# Mutating a nanobody against a RelE/ParE family toxin

The target is a bacterial type II toxin-antitoxin system RelE/ParE family toxin.

Target sequence: MIDTGQIYKGRKHAIHGLVVNGKCRIIDFIEGLEEPDKKKVIALLKRTADLGLPKNTEKFKSLKGSGLYEFKSYQVRILCFFDREKVIILTHGFIKKRDKTPKREITKAEKLMREYSVWRKKE

Starting nanobody, numbered sequentially: QVQLQESGGGLVQAGGSLRLSCAASGRISRLYEVGWFRQAPGTEREFVAAIIVLVGTTYYADSVKGRFTISIDKAKNTVYLQMNSLKPEDTAVYYCAAVRTITSRQPPYYWGQGTQVTVSS

Structure prediction before any mutation:
Amino acid sequence: MIDTGQIYKGRKHAIHGLVVNGKCRIIDFIEGLEEPDKKKVIALLKRTADLGLPKNTEKFKSLKGSGLYEFKSYQVRILCFFDREKVIILTHGFIKKRDKTPKREITKAEKLMREYSVWRKKE
Amino acid sequence: QVQLQESGGGLVQAGGSLRLSCAASGRISRLYEVGWFRQAPGTEREFVAAIIVLVGTTYYADSVKGRFTISIDKAKNTVYLQMNSLKPEDTAVYYCAAVRTITSRQPPYYWGQGTQVTVSS
């Protein structure tokens, strides 16, 4: 069962986490980060919600051809997509091990985005 | 379902301090926001302070800014309200309230039963 959970509502964007079967994996992921990484991720998300998308591609970039975007904070990566221009849906996070985003993470987020789109149309 | 239980109220002299606790029965990570409201006899319930659980952003009513501090201990599933420099006008029943992360399911809001704070002159 697909749903969304509130993470932070800012002036420019509302950030939600994707919920699958009552579980919001991105909240669990953020909570499990070491404190320095957690603080940096939270600051990036708050700034994005309040002030708008980062222009710096070292912080935020499009994953061309997928409809997905990526937040980047040191070793932390969070995949996301938009629902309407003001709502950002975070699918999941992972720790960077190589320079390129692994295809399996993109495939996972694409699957989640498709499931969300089906759920959203029924709304 | 989330149950909220306040504690830490009591009688205190003006200028004194109290710390209120709000213990949640479920995982506090399932809450978007936890806050404190208060109600004095013959008045409407008023906002005091709130914290956004994941991000830690805090909000305060103007009447308590600089005197009250809200905080969260996620390991203990507890939100605190540290009240310093208390004034007689802070006398009220203090209620803990929370908003769920997932709001599509009812109910979106939960309230505690309240704890009395009395500040004498």

All structures and binding outcomes here are computational predictions, and none has been measured.

## The CDR3 loop

Problem: Would you expect S104T with P108T to loosen the nanobody's hold on the target?

Solution: Yes, the predicted hold loosens sharply. In the parent sequence, Ser104 hydrogen-bonds to the target's Asp3, while Pro108 makes no steady contact. The mutant has no reliable binding pose and is dropped. Threonine keeps serine's hydroxyl, so the contacts do not explain this loss.

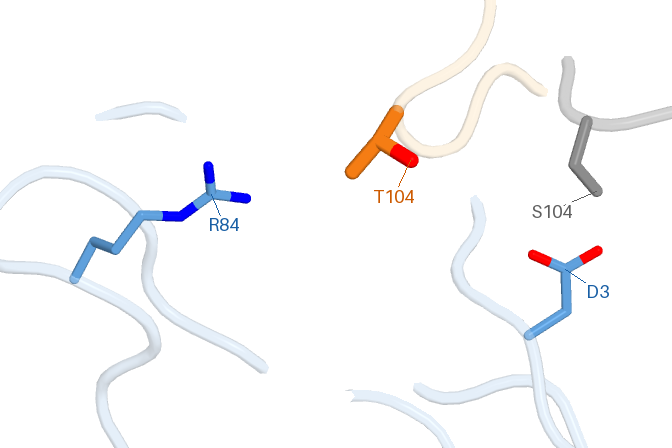
S104T overlaid on the parent's pose near Asp3 and Arg84, with the old side chain gray, the new one orange and target residues blue. These views use one predicted model apiece and draw its polar contacts as dashes; the discussion ignores those that don't recur across predictions.

Problem: Is binding enhanced by T101S with I102Q?

Solution: No, predicted binding is greatly diminished. The parent's Thr101 rests against the target's Gly5 and shares a backbone hydrogen bond with Gln6, while Ile102 touches the target's Val19. The mutant cannot be placed with confidence and is discarded. Both mutations reduce nonpolar character, which may weaken this packing.

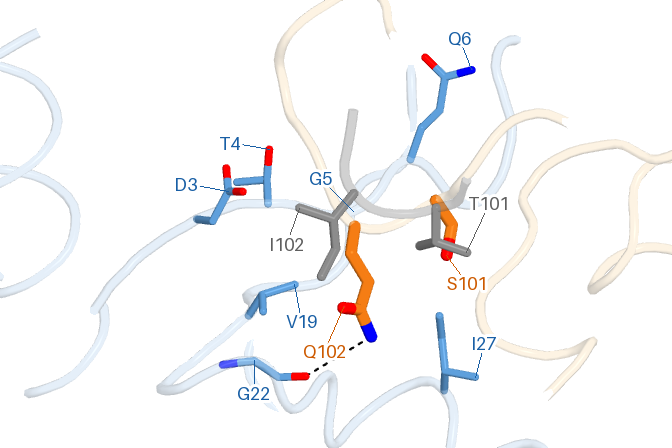
T101S and I102Q near the target's Gly5, Gln6 and Val19.

## The loops facing the target's helices and strands

Problem: Does L54F with V55G enhance binding?

Solution: No, it is predicted to reduce binding heavily. In CDR2, Leu54 nestles among the target's Ile7, Ile27, Ile30 and Glu31, and Val55 meets its Tyr8 and Ile42. No convincing pose remains, so the parent stays. A rigid ring may crowd the first site, while glycine leaves the second unfilled.

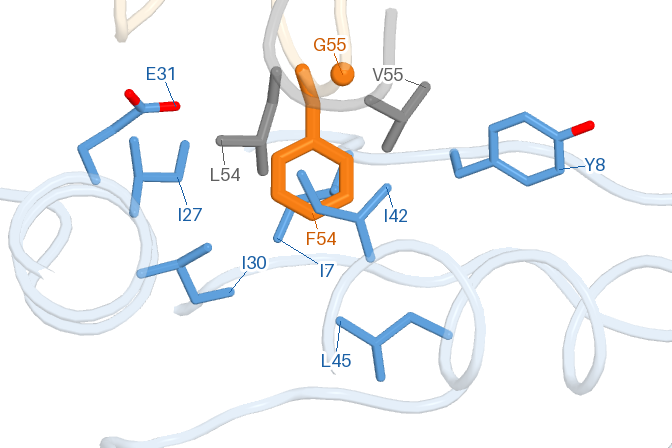
L54F and V55G among the target's Ile7, Tyr8, Ile27, Ile30 and Ile42.

Problem: Is combining L31I, I102P and S104T neutral for binding?

Solution: No, it is predicted to be beneficial, and this mutant becomes the parent sequence. Where Ile102 touched Val19, Pro102 lies against the target's Gly5, Cys24 and Ile27. Thr104 keeps the hydrogen bond to Asp3, adding a backbone bond and packing there. Binder position 31 makes no steady contact either way.

The pose also shifts. The binder's Tyr32 trades packing against Ile7 for a hydrogen bond to the Gln6 backbone, Leu54 moves from Ile7 to Ile42, and Val55 from Tyr8 to Ile7. Proline may stiffen CDR3 in a useful shape, though no mutation is tested alone.

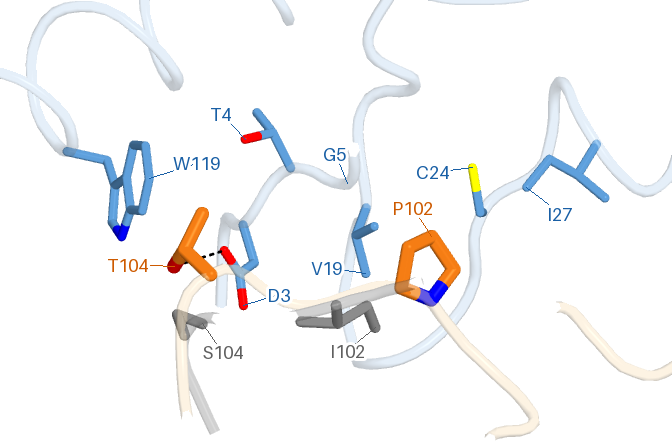
I102P and S104T beside the target's Asp3, Gly5, Cys24 and Ile27.

Problem: Would S29L with L54W be a gain or a loss for binding?

Solution: A large predicted loss, so neither is kept. The binder's Ser29 only grazes the target's Glu31, but Leu54 fits among Ile30, Glu31 and Ile42. The mutant finds no dependable pose, perhaps because tryptophan is too bulky for that space.

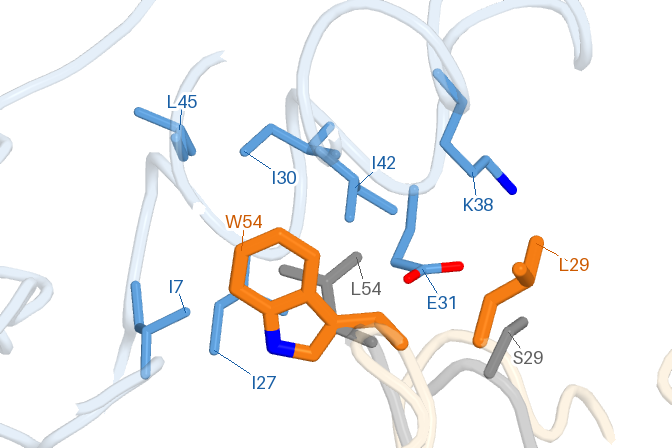
L54W and S29L near the target's Ile30, Glu31 and Ile42.

Problem: What does I31L with V53T do to binding?

Solution: It leaves predicted binding about the same, and the parent stays. Binder position 31 still has no steady contact, and Thr53 gives up only Val53's faint brush with the target's Glu31. Restoring leucine at no apparent cost suggests that L31I contributed little earlier.

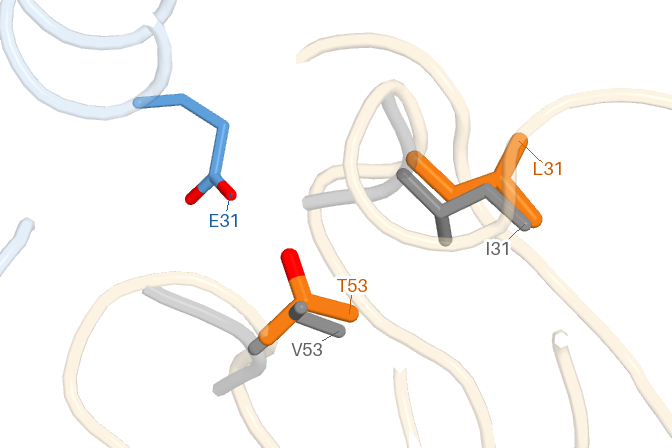
V53T and I31L, shown with the target's Glu31.

## CDR2 and CDR3 together

Problem: Would you expect V55T with T101V to loosen the hold?

Solution: No, the modelled hold tightens, and both are carried forward. Thr55 retains valine's packing against the target's Ile7 and its backbone hydrogen bond to Lys46, and adds a bond to the Ile7 backbone. Val101 loses threonine's hydrogen bond to the target's Gly22 backbone, but keeps touching Val19 and Gly22 and reaches Lys23.

Elsewhere, the binder's Tyr59 gains a hydrogen bond to Gln6, and Pro102 gains contact with Val19. Valine and threonine have similar shapes, so these swaps plausibly tune polarity without upsetting the fit.

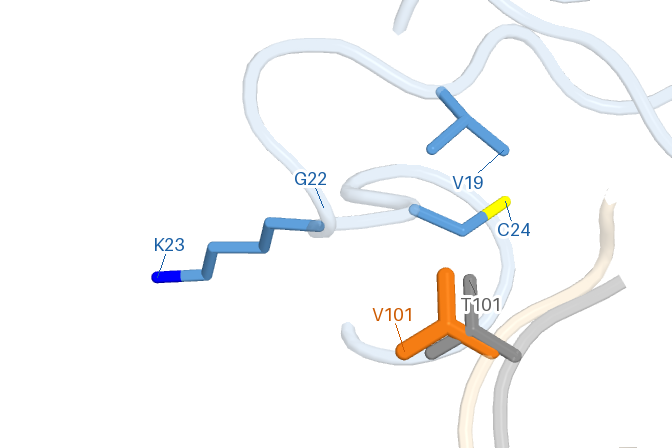
T101V against the target's Val19, Gly22 and Lys23.

Problem: Is binding enhanced by T55V with P102G?

Solution: No, computed binding falls steeply, leaving no trustworthy pose, and the parent stays. Valine lacks the hydroxyl that Thr55 offers the target's Ile7 backbone. Glycine removes the ring that touches Gly5, Val19, Cys24 and Ile27, and makes the loop more flexible. Earlier parents tolerate Val55, so P102G is the likelier cause.

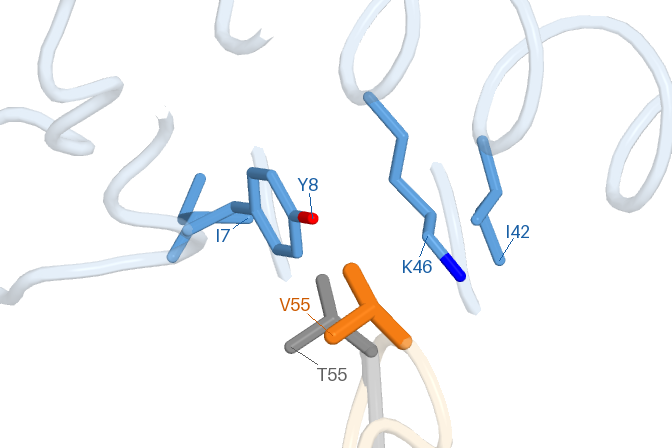
T55V beside the target's Ile7, Tyr8, Ile42 and Lys46.

Problem: Does combining Y32F, L54P and P102T enhance binding?

Solution: No, predicted binding drops drastically, and the mutant, with no clear pose, is set aside. Phenylalanine cannot make Tyr32's hydrogen bond to the target's Gln6 backbone. Proline at 54 may bend CDR2 away from Ile27, Ile30, Glu31 and Ile42, and threonine replaces the well-packed Pro102. Any of these could be responsible.

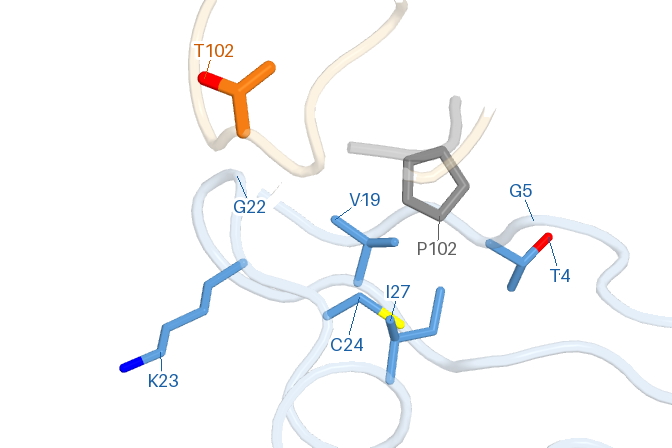
P102T overlaid on the parent's pose near the target's Gly5, Val19, Cys24 and Ile27.

Problem: Is combining L54Y, P102L and T103G neutral for binding?

Solution: No, it is predicted to be very detrimental, and the parent stays. No pose is well supported. Tyrosine puts another large ring in Leu54's niche, leucine lacks Pro102's backbone constraint, and glycine removes the hydroxyl with which Thr103 bonds to the target's Asp3. Nonpolar character alone may not suffice at 102, but its effect is not isolated.

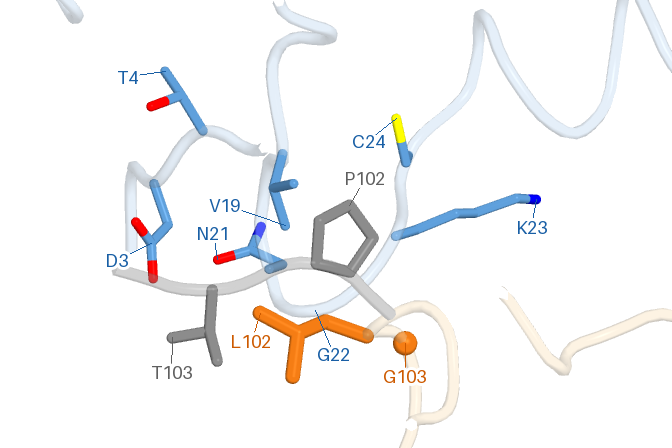
P102L and T103G overlaid on the parent's pose near the target's Asp3, Val19 and Cys24.

## Around the target's Gln6, Ile7 and neighboring helices

Problem: Would T57A with P108T be a gain or a loss for binding?

Solution: A predicted gain, giving a new parent sequence. Thr57 had been hydrogen-bonding to the target's Ile7 backbone, whereas Ala57 only skims Ile7 and Tyr8. The binder's Ile52 now settles against Ile7, perhaps because alanine makes room. Position 108 stays out of steady contact, so the contacts cannot explain its part.

This parent carries both S104T and P108T, the pair that fared so poorly in the starting sequence. Their effect evidently depends on the surrounding residues.

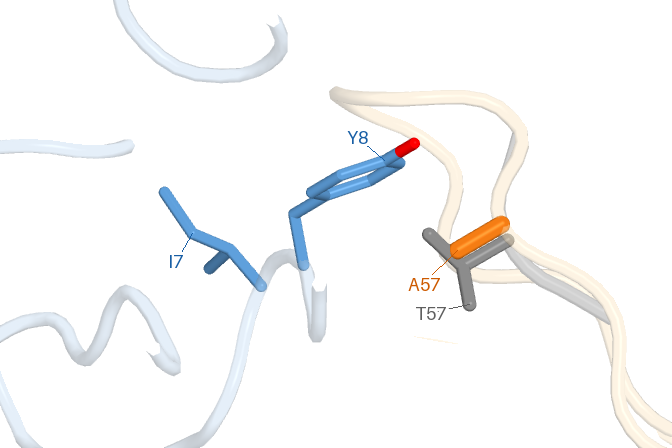
T57A next to the target's Ile7 and Tyr8.

Problem: What does combining L54K, V101Y and T103S do to binding?

Solution: It severely impairs predicted binding, with no credible pose, so none is kept. Lysine brings a charge to Leu54's largely nonpolar site, which the target's nearby Glu31 may not offset. Tyrosine may be too large where Val101 meets Gly22. Serine could in principle keep Thr103's bond to Asp3.

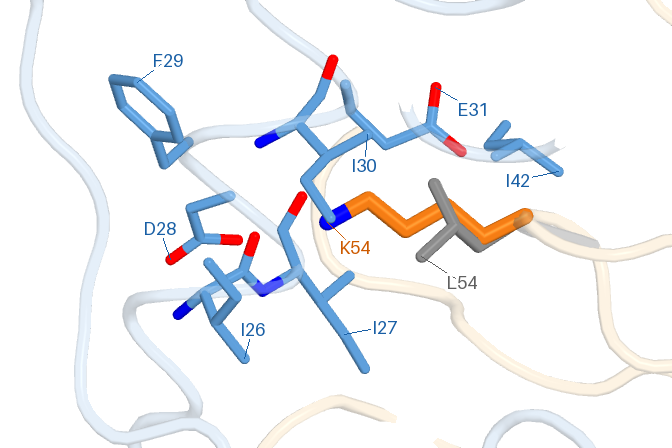
L54K overlaid on the parent's pose near the target's Ile27, Ile30, Glu31 and Ile42.

Problem: Would you expect I52F, L54M and T55D together to loosen the hold?

Solution: Yes, the modelled hold loosens greatly, and the parent stays. No stable placement emerges. Phenylalanine may crowd Ile52's contact with the target's Ile7, and methionine replaces Leu54's branched shape with a flexible chain. Aspartate puts a charge against Ile7 and Tyr8 and, unlike Thr55, cannot normally donate a hydrogen bond.

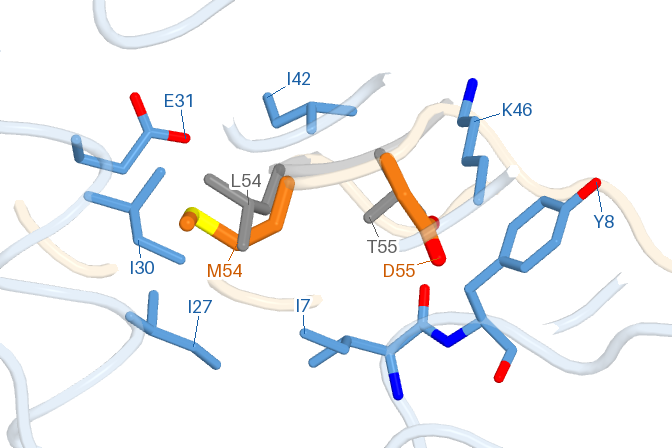
T55D and L54M overlaid on the parent's pose near the target's Ile7, Tyr8, Ile30 and Lys46.

Problem: Is binding enhanced by I52L with T55Y?

Solution: No, predicted binding is much diminished, and the mutant is dropped with its pose unresolved. Both parent residues touch the target's Ile7, and Thr55 also bonds to its backbone and to Lys46. Tyrosine holds its hydroxyl much farther out and probably needs more room, while leucine's different branching may also matter.

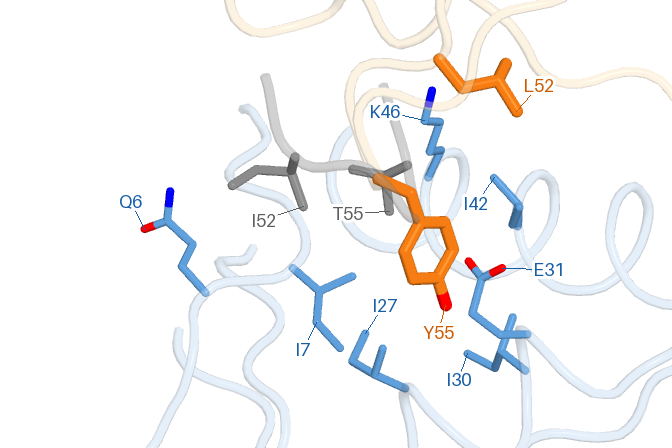
T55Y and I52L near the target's Ile7, Ile42 and Lys46.

Problem: Does Y32L with Y59K enhance binding?

Solution: No, it reduces computed binding sharply, and the parent stays. Both binder tyrosines hydrogen-bond to the target's Gln6, with Tyr32 reaching its backbone. Leucine has no hydroxyl, and flexible lysine may be a poor substitute for Tyr59. Disrupting both bonds could explain why no firm pose is found.

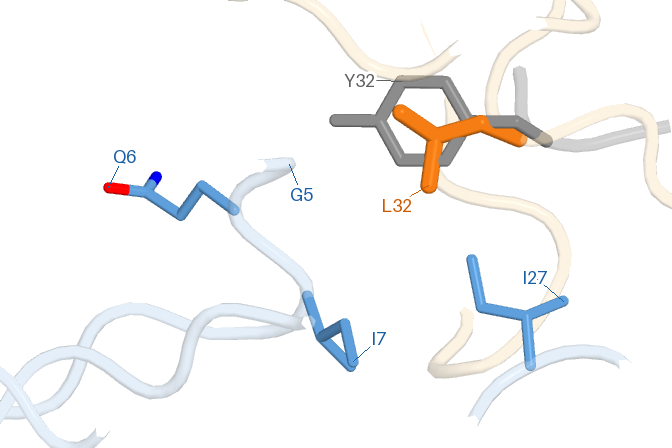
Y32L near the target's Gly5, Gln6, Ile7 and Ile27.

## The whole interface

The best design carries L31I, V55T, T57A, T101V, I102P, S104T and P108T. Its interface is confidently modelled, and its predicted binding is far better than the starting nanobody's.

Final sequence: QVQLQESGGGLVQAGGSLRLSCAASGRISRIYEVGWFRQAPGTEREFVAAIIVLTGATYYADSVKGRFTISIDKAKNTVYLQMNSLKPEDTAVYYCAAVRVPTTRQPTYYWGQGTQVTVSS

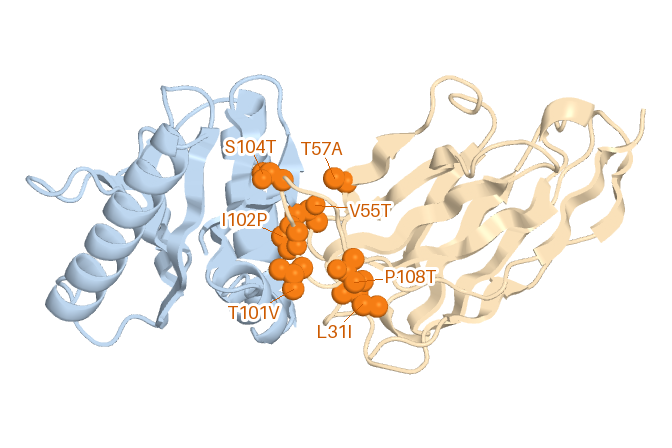
The final complex, with the target pale blue, the binder pale orange and side chains that differ from the start as orange spheres.

The predictions favor compact nonpolar side chains on the target's hydrophobic surfaces: Leu54 among Ile27, Ile30, Glu31 and Ile42, Pro102 against Gly5, Val19, Cys24 and Ile27, Ile52 on Ile7, and Val101 by Gly22. Around these, they favor well-placed hydroxyls: Thr55 for the Ile7 backbone, Tyr32 and Tyr59 for Gln6, and Thr103 and Thr104 for Asp3. The binder's framework Lys74 keeps a salt bridge to the target's Glu31, though it sits near the like-charged Lys38.

The predictions disfavor large rings or charges at binder positions 54 and 55, replacing Pro102, and removing the hydroxyls that meet Gln6 and Asp3. Every mutant that alters Leu54 fares far worse. Each also carries other mutations, however, so these preferences are inferred from combinations.